Designing a minibinder for a phosphotyrosine protein phosphatase I domain

This site asks a binder to suit several kinds of chemistry at once: acidic and basic side chains, neutral polar groups and exposed nonpolar residues share one surface of helices, strands and loops. The target is a phosphotyrosine protein phosphatase I domain-containing protein from Alphaproteobacteria.

Target sequence: MRILFVCGRARARSPTAEQIFARLPGIETASAGVSPDADEPVDADHLTWAEIVVVMERAHRRKLMRRFGAALRGTRLVCLDIPDVHDFMAPALVALLDARAGRFLPR

Starting binder sequence: RPYTPEELAALRAEFSERVEETVPQFLAIDGELAEEALEVAARHLARFGAGEPVDIEDYLAYRRTVSKARRKGLIR

Computed backbone of the complex, before any changes:
């Protein structure tokens, strides 16, 4: 299953999620950002690749839907509600991602 | 907030693991993506060999390059 994690700048939240869930059996991960100055800007290739898109904030979901609505038809979108206050791989961020993983991981 | 010494050491080890896992695959292919990956990996190995702390910007850049290469089917 291919999971795209999306935050604002793709520097902390989405790269952390990509890293910690990449090792799960049957899971492939990537990360991107919705900001124009993101280190890895989200594009159509990301959205075509992804089977599920996981955003960190509701604003990220709104921006994706506005910009890529047709490309997201049939794509599951999940929001984790994780604020932009953590550095890459911060322990508190890892704990939040683990605690909320049930929102997007298969049963 | 700044990374603790323990966090930096863990990230340094993680970066070395990614390099060991992926560099042989980048060496087996041609293209700009492989050249970018090998350049960043070389910087990391030089820092690692010199006993220098991890470069977080290079780690993030390397992960982006690996992720793109995997999505394009260029490496596993």
């Amino acid at each position: 299953m291919r999971i795209l994690f999306v935050c604002g700048r793709a520097r902390a939240r989405s790269p952390t999620a990509e890293q910690i869930f990449a090792r799960l059996p049957g899971i492939e991960t990537a990360s991107a950002g919705v900001s124009p100055d993101a280190d890895e800007p989200v594009d159509a290739d990301h959205l075509t690749w992804a089977e599920i898109v996981v955003v960190m904030e509701r604003a990220h979901r709104r921006k994706l839907m506005r910009r890529f609505g047709a490309a997201l038809r049939g794509t599951r979108l999940v929001c984790l509600d994780i604020p932009d206050v953590h550095d890459f791989m911060a322990p508190a961020l890892v704990a939040l991602l683990d605690a909320r993983a049930g929102r997007f991981l298969p049963r | 907030r700044p990374y603790t010494p323990e966090e930096l050491a863990a990230l340094r080890a993680e970066f070395s693991e990614r390099v060991e896992e992926t560099v042989p695959q980048f060496l087996a292919i041609d293209g700009e993506l492989a050249e970018e990956a090998l350049e960043v990996a070389a910087r990391h190995l030089a820092r690692f060999g010199a006993g220098e702390p991890v470069d977080i910007e290079d780690y993030l850049a390397y992960r982006r390059t690996v992720s793109k290469a995997r999505r394009k089917g260029l490496i596993r």

The 76-residue binder meets the target through its N-terminal loop and helices 1 and 3. Every structure and binding outcome here is computed, not measured. Each variant is made from, and compared with, the best design so far, called the reference.

What does R64M, in helix 3 of the binder, do to the starting design?

Prediction: It ranks worse and is not kept. Binder Arg64 lies against target Asp39 and Glu40, forming a salt bridge with Asp39. Methionine is long but uncharged, so losing that pairing is a likely cause, although the variant cannot be placed reliably on the target.

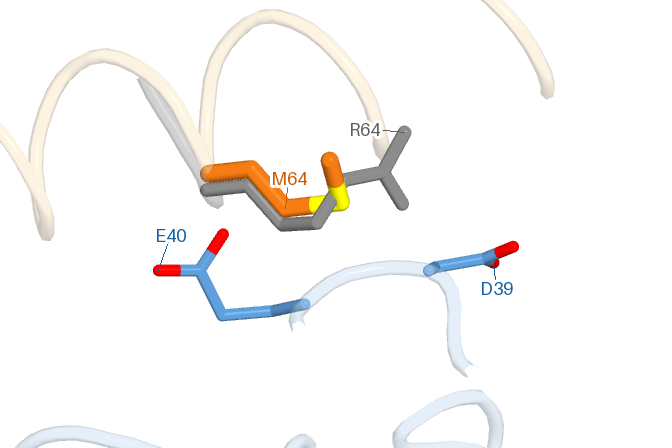
R64M beside target Asp39 and Glu40, with the old side chain gray, the new one orange and target residues blue. In every panel, a dashed line is a polar contact in that particular model; some don't hold up in repeat predictions, and the text doesn't count them.

How does E21K+L60A, spanning helices 1 and 3, compare?

Prediction: The pair is expected to hurt, so the starting design remains the reference. Binder Glu21 only grazes target Arg23, while binder Leu60 rests on target Phe88. Lysine could repel the arginine and alanine could leave the ring uncovered, but with no dependable model of this double edit, neither can be singled out.

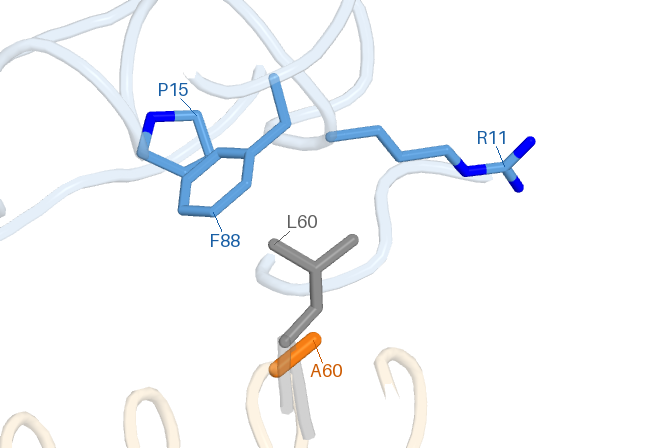
L60A with target Arg11, Pro15 and Phe88.

What follows from K68R, which exchanges one positive side chain for another in helix 3?

Prediction: Predicted affinity is higher, and K68R is carried forward. Binder Lys68 hardly reaches target Glu40, whereas Arg68 lies against it and forms a salt bridge. Arginine's longer reach and broad guanidinium group probably suit this carboxylate. Elsewhere, binder Arg18 no longer sits close to the like charge of target Arg23.

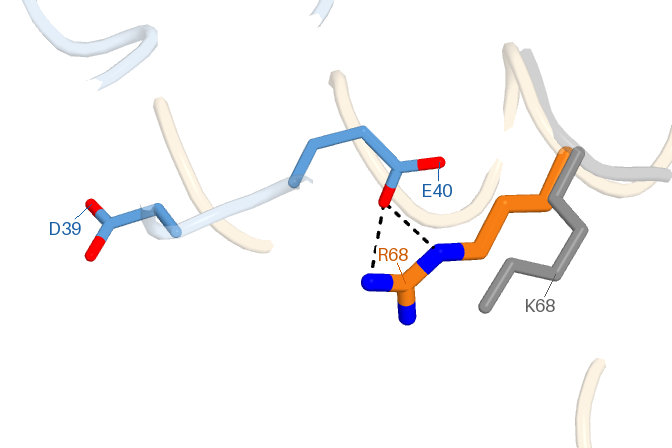
K68R with target Asp39 and Glu40.

How does R71E, late in helix 3, fare?

Prediction: It ranks far worse and is dropped. Binder Arg71 forms a salt bridge with target Glu40, hydrogen-bonds to target His46, and leans on that ring and target Trp49. The variant's placement is uncertain, but glutamate plausibly turns attraction to Glu40 into repulsion and offers the rings less surface.

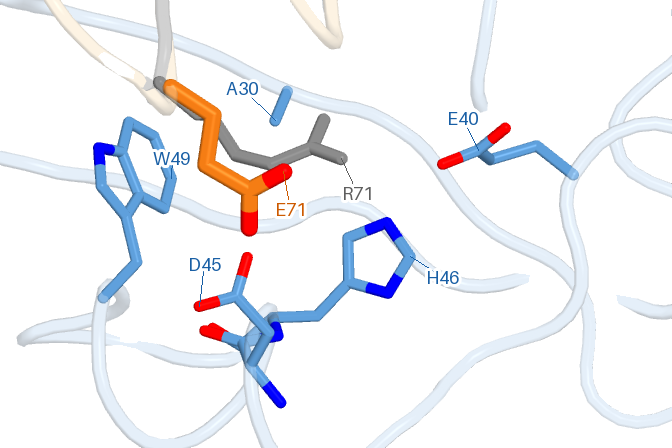
R71E laid onto the reference pose, with target Glu40, Asp45, His46 and Trp49.

What happens with Y59M+R71Y, both in helix 3?

Prediction: This variant is predicted to bind far worse, and the reference stands. Binder Met59 keeps tyrosine's contact with target Phe88 but loses its hydrogen bond to target Gln19. Binder Tyr71 still hydrogen-bonds to target His46 and touches target Ala30, His46 and Trp49, yet the salt bridge to target Glu40 is gone. A new bridge between binder Glu14 and target Arg23 does not compensate. The missing charge may matter, but either edit could contribute.

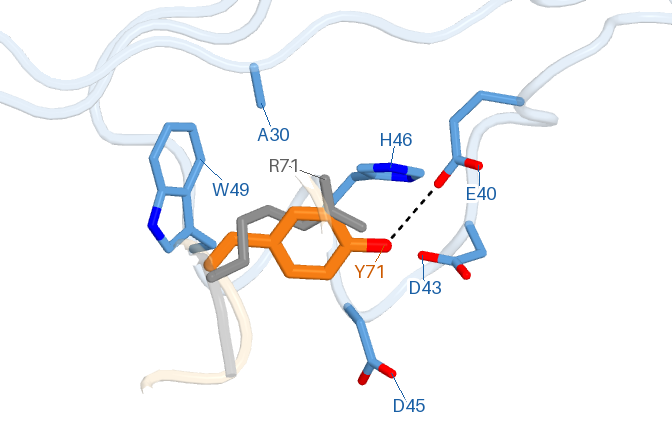
R71Y with target Ala30, Glu40, His46 and Trp49.

Where does the helix 3 pair Y59F+S67R rank?

Prediction: It ranks far worse and is set aside. In the reference, binder Tyr59 hydrogen-bonds to target Gln19, and binder Ser67 to target Glu18. Both hydroxyls are removed, and arginine may be too bulky for the serine's place despite the acid nearby. No trustworthy pose is available to check this.

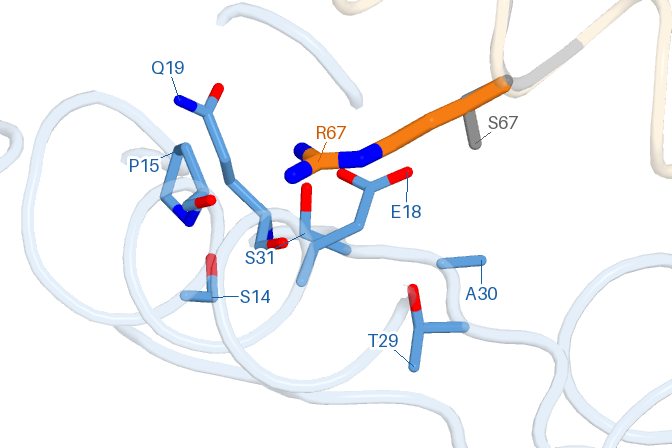
S67R laid onto the reference pose, with target Pro15, Glu18, Gln19 and Ser31.

What is the effect of Y3F+L11I, in the N-terminal loop and helix 1?

Prediction: Predicted affinity is much lower, so neither edit is kept. Binder Tyr3 rests on target Asp87 and hydrogen-bonds to the backbone of target Phe88, while binder Leu11 covers target Phe88 and Met89. Removing a hydroxyl and reshaping the leucine could each disturb the fit to this target loop, though the variant's arrangement is unresolved.

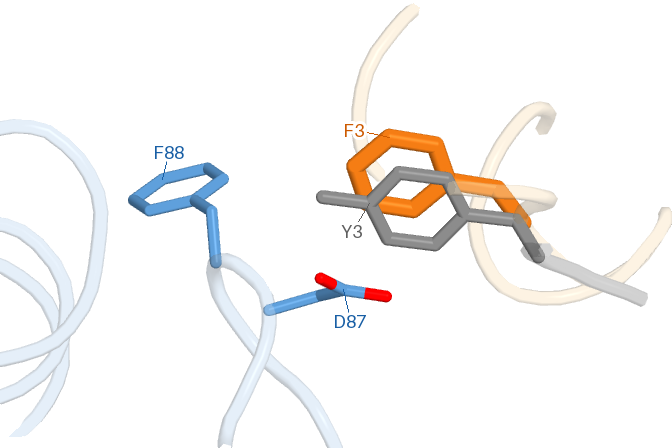
Y3F with target Asp87 and Phe88.

What does Y59F do alone?

Prediction: It ranks about the same, and the reference is unchanged. Binder Phe59 stays against target Phe88 without the hydrogen bond to target Gln19, and binder Glu14 gains a salt bridge to target Arg23. The hydroxyl seems dispensable, which points to S67R as the likely problem in Y59F+S67R.

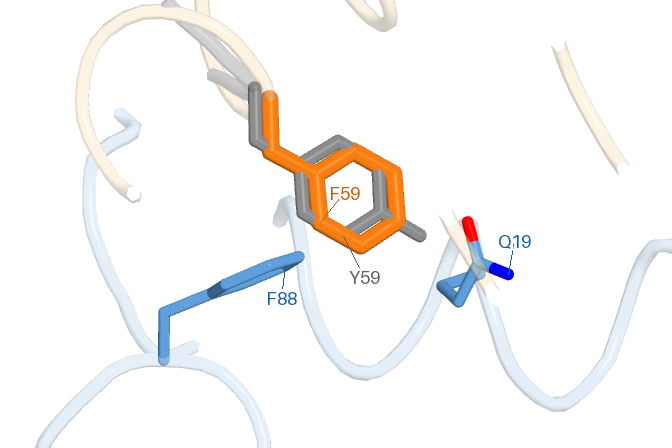
Y59F with target Gln19 and Phe88.

How does the binder respond to R1H+E7R, near its N-terminus?

Prediction: These edits are expected to hurt greatly and are discarded. Binder Arg1, in the loop, only brushes target Asp87, and binder Glu7, in helix 1, sits against target Pro91. The variant has no reliable pose, and these modest contacts do not explain so large a loss.

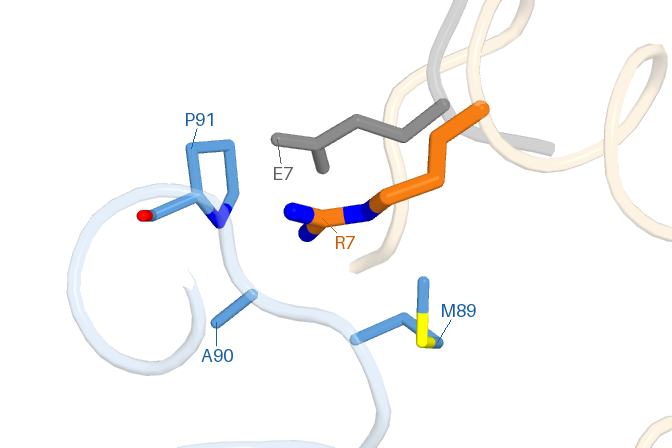
E7R with target Met89, Ala90 and Pro91.

What comes of Y3W+L60A, which enlarges a loop residue and shrinks one in helix 3?

Prediction: The combination ranks far worse and is not adopted. Tryptophan lacks the hydroxyl of binder Tyr3, which hydrogen-bonds to the target's Phe88 backbone. Alanine removes much of the surface that binder Leu60 sets against target Pro15 and Phe88. Both could loosen the fit around Phe88, but the modelled complex is too uncertain to tell.

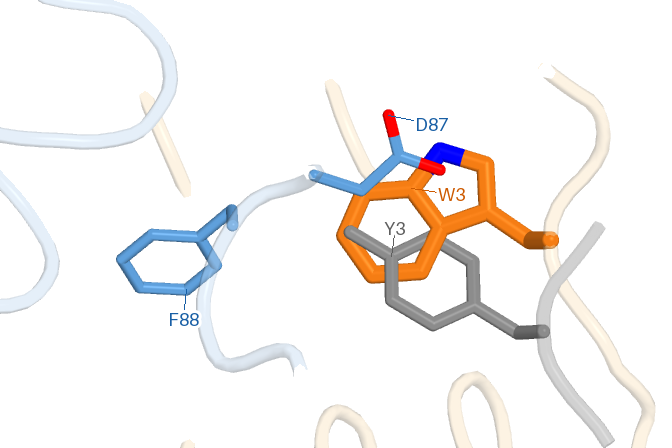
Y3W with target Asp87 and Phe88.

How does L11I, in helix 1, fare by itself?

Prediction: It is predicted to bind far worse, so leucine stays. Binder Leu11 nestles against target Phe88 and Met89, while the isoleucine variant finds no convincing placement. Isoleucine is equally large and nonpolar but branches nearer the backbone, which may spoil the fit or the helix. This edit could account for the Y3F+L11I result, leaving the effect of Y3F unknown.

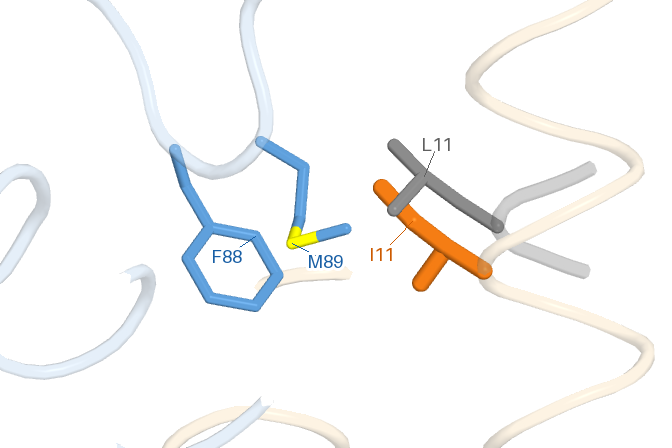
L11I with target Phe88 and Met89.

What does E57Y do in helix 3?

Prediction: Predicted affinity is far lower, and the edit is dropped. Binder Glu57 forms a salt bridge with target Arg11, though it also lies near the negative charge of target Asp39. Tyrosine would remove both effects. The bridge probably outweighs the repulsion, although the variant's own contacts are uncertain.

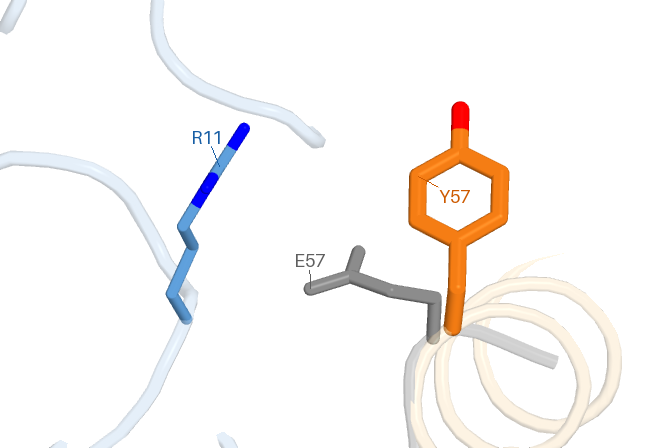
E57Y with target Arg11.

How does E14L, an acid-to-nonpolar edit in helix 1, compare?

Prediction: It ranks far better and joins K68R in the reference. Binder Glu14 hydrogen-bonds to target Gln19, whereas Leu14 only skims target Gln19 and Met89. Binder Glu57 also ceases to lie close to target Asp39. These contacts hardly explain the size of the gain. Leucine may favor the helix, or avoid the cost of stripping water from a charge at the interface.

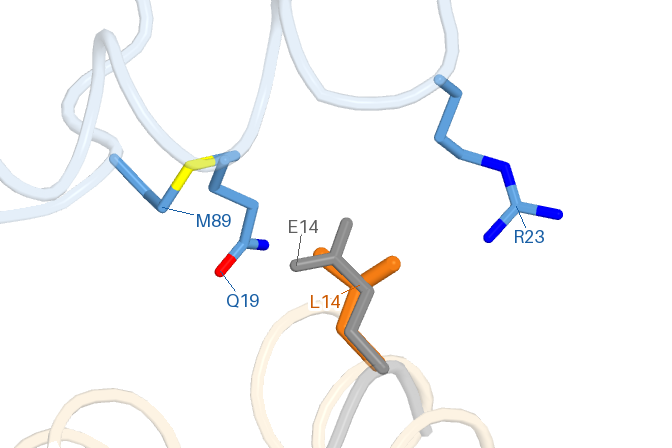
E14L with target Gln19, Arg23 and Met89.

What happens when helix 3 of this reference takes R64Q?

Prediction: The edit is expected to hurt, and arginine is retained. Binder Gln64 hydrogen-bonds to the backbone and side chain of target Ser31 and touches target Glu40, but gives up arginine's salt bridge to target Asp39. Binder Ser67 also loses its bond to target Glu18. New bonds from binder Arg18 and Arg63 to target Gln19 apparently cannot make up the difference.

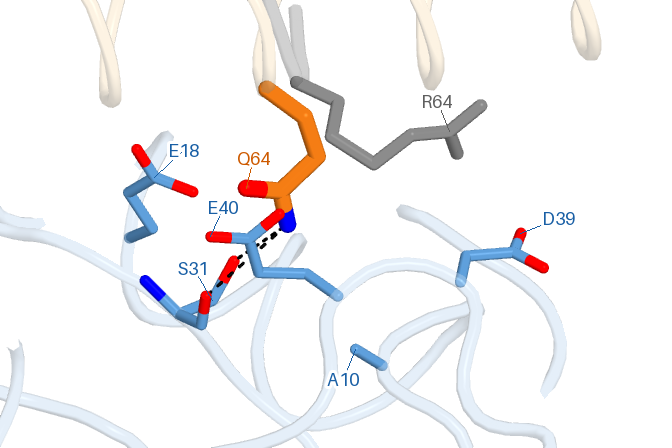
R64Q with target Glu18, Ser31, Asp39 and Glu40.

Where does E21Q+R64Y, in helices 1 and 3, rank?

Prediction: It ranks far worse, leaving the reference in place. Binder Glu21 forms a salt bridge with target Arg23 in this reference, but Gln21 makes no lasting contact. Binder Tyr64 lies against target Ala10, Ser31 and Glu40, hydrogen-bonding to the Ala10 backbone and Ser31. However, the bridge to target Asp39 disappears, as does the bond from binder Ser67 to target Glu18. Lost charge pairing is a plausible cause, with each edit's share unknown.

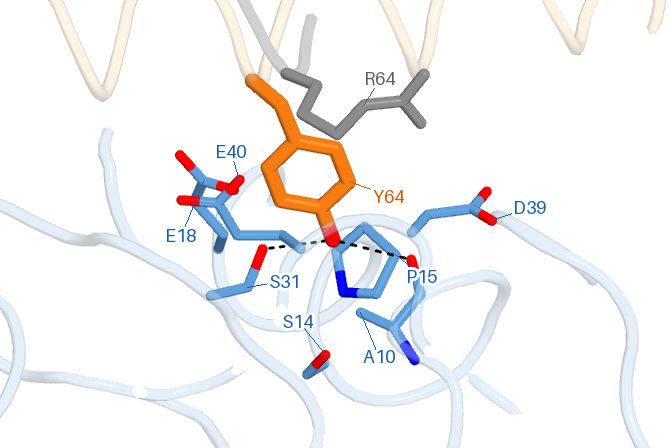
R64Y with target Ala10, Ser31, Asp39 and Glu40.

What does Y59F do now that the binder carries Leu14?

Prediction: Predicted affinity is essentially unchanged, and the reference keeps tyrosine. Binder Phe59 again holds its contact with target Phe88 and forgoes the hydrogen bond to target Gln19, while binder Leu14 settles against Gln19. The ring appears to matter more than its hydroxyl.

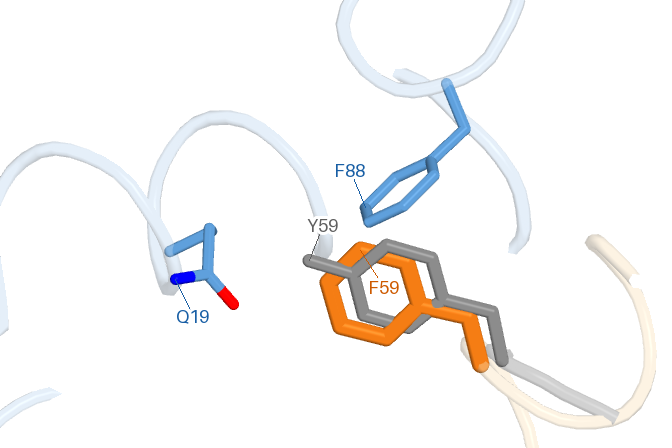
Y59F beside target Gln19 and Phe88.

And what does E57Y do with Leu14 present?

Prediction: It is predicted to bind far worse and is left out. Binder Tyr57 finds no stable partner, whereas Glu57 pairs with target Arg11. Added contact between binder Leu60 and target Pro15 does not offset this. The same result on two references suggests that the salt bridge is important.

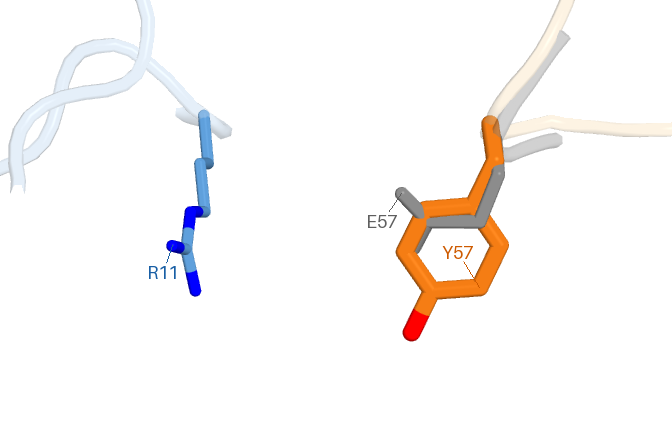
E57Y beside target Arg11.

What is the effect of E21Y+L60E, in helices 1 and 3?

Prediction: The pair is expected to hurt severely and is not kept. Tyrosine removes the charge that pairs binder Glu21 with target Arg23. Glutamate puts a charge where binder Leu60 meets target Arg11 and Phe88, which might suit the arginine but probably not the ring. Without a credible pose, the cause remains open.

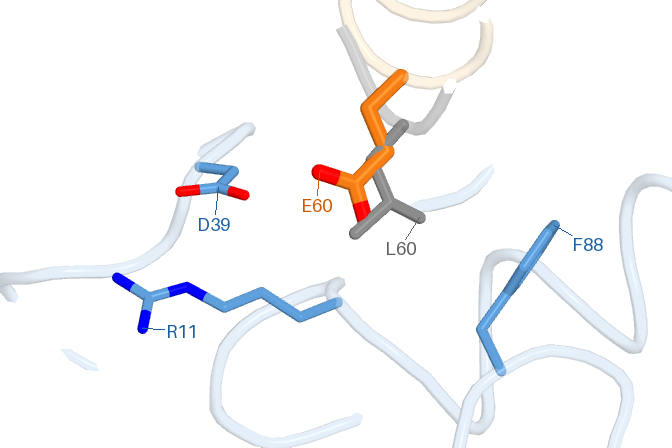
L60E with target Arg11, Asp39 and Phe88.

How does Y59F+R63Q, with edits a turn apart in helix 3, fare?

Prediction: It ranks better, and both edits are carried forward. Binder Arg63 lies on target Pro15 and Phe88 and forms a salt bridge with target Glu18. Gln63 instead rests against Glu18 and hydrogen-bonds to the target's Glu18, Gln19 and Pro15 backbone. Binder Phe59 loses its hydrogen bond but touches target Gln19 and Phe88, and Gln19 gains contact with binder Leu14 and a bond from binder Arg18. Since Y59F alone is neutral, R63Q probably supplies the gain, perhaps because its amide both donates and accepts hydrogen bonds. It may still depend on Phe59.

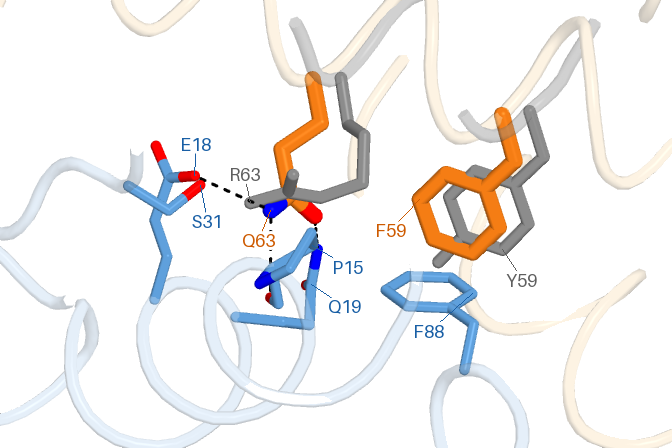
Y59F+R63Q with target Pro15, Glu18, Gln19 and Phe88.

The best design overall is E14L+Y59F+R63Q+K68R, which ranks far better than the start and has a confidently predicted interface.

Its sequence: RPYTPEELAALRALFSERVEETVPQFLAIDGELAEEALEVAARHLARFGAGEPVDIEDFLAYQRTVSRARRKGLIR

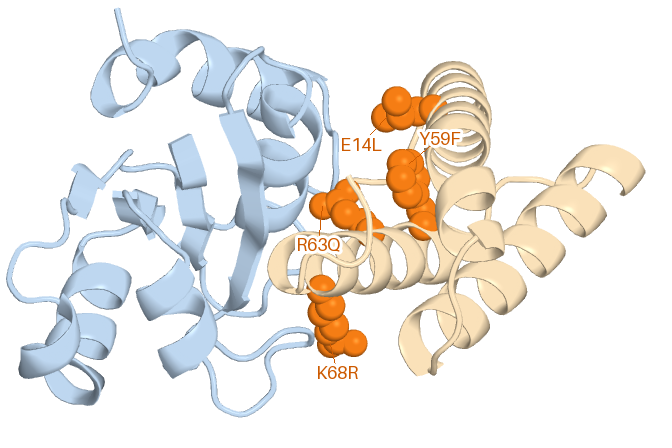
The whole final complex, with the target pale blue, the binder pale orange and side chains that differ from the start as orange spheres.

For this target, the predictions favor matched charges along binder helix 3: glutamate at 57 for target Arg11, arginine at 64 for target Asp39, and arginines at 68 and 71 for target Glu40, with Arg71 also meeting target His46 and Trp49. Around target Glu18 and Gln19, they favor neutral side chains, namely leucine at binder position 14, and probably glutamine at 63 and a small serine at 67.

Around target Phe88 and Met89, the favored binder has leucine at 11 and either tyrosine or phenylalanine at 59. Binder Tyr3 and Leu60 also look worth keeping, though they are only ever changed alongside other residues.

The predictions argue against isoleucine at binder position 11, charge reversal at 71, and giving up the salt bridges at 57 or 64, even when new hydrogen bonds appear at 64. Position 63 shows the limit of that lesson, since there a well-placed amide appears preferable to a salt bridge.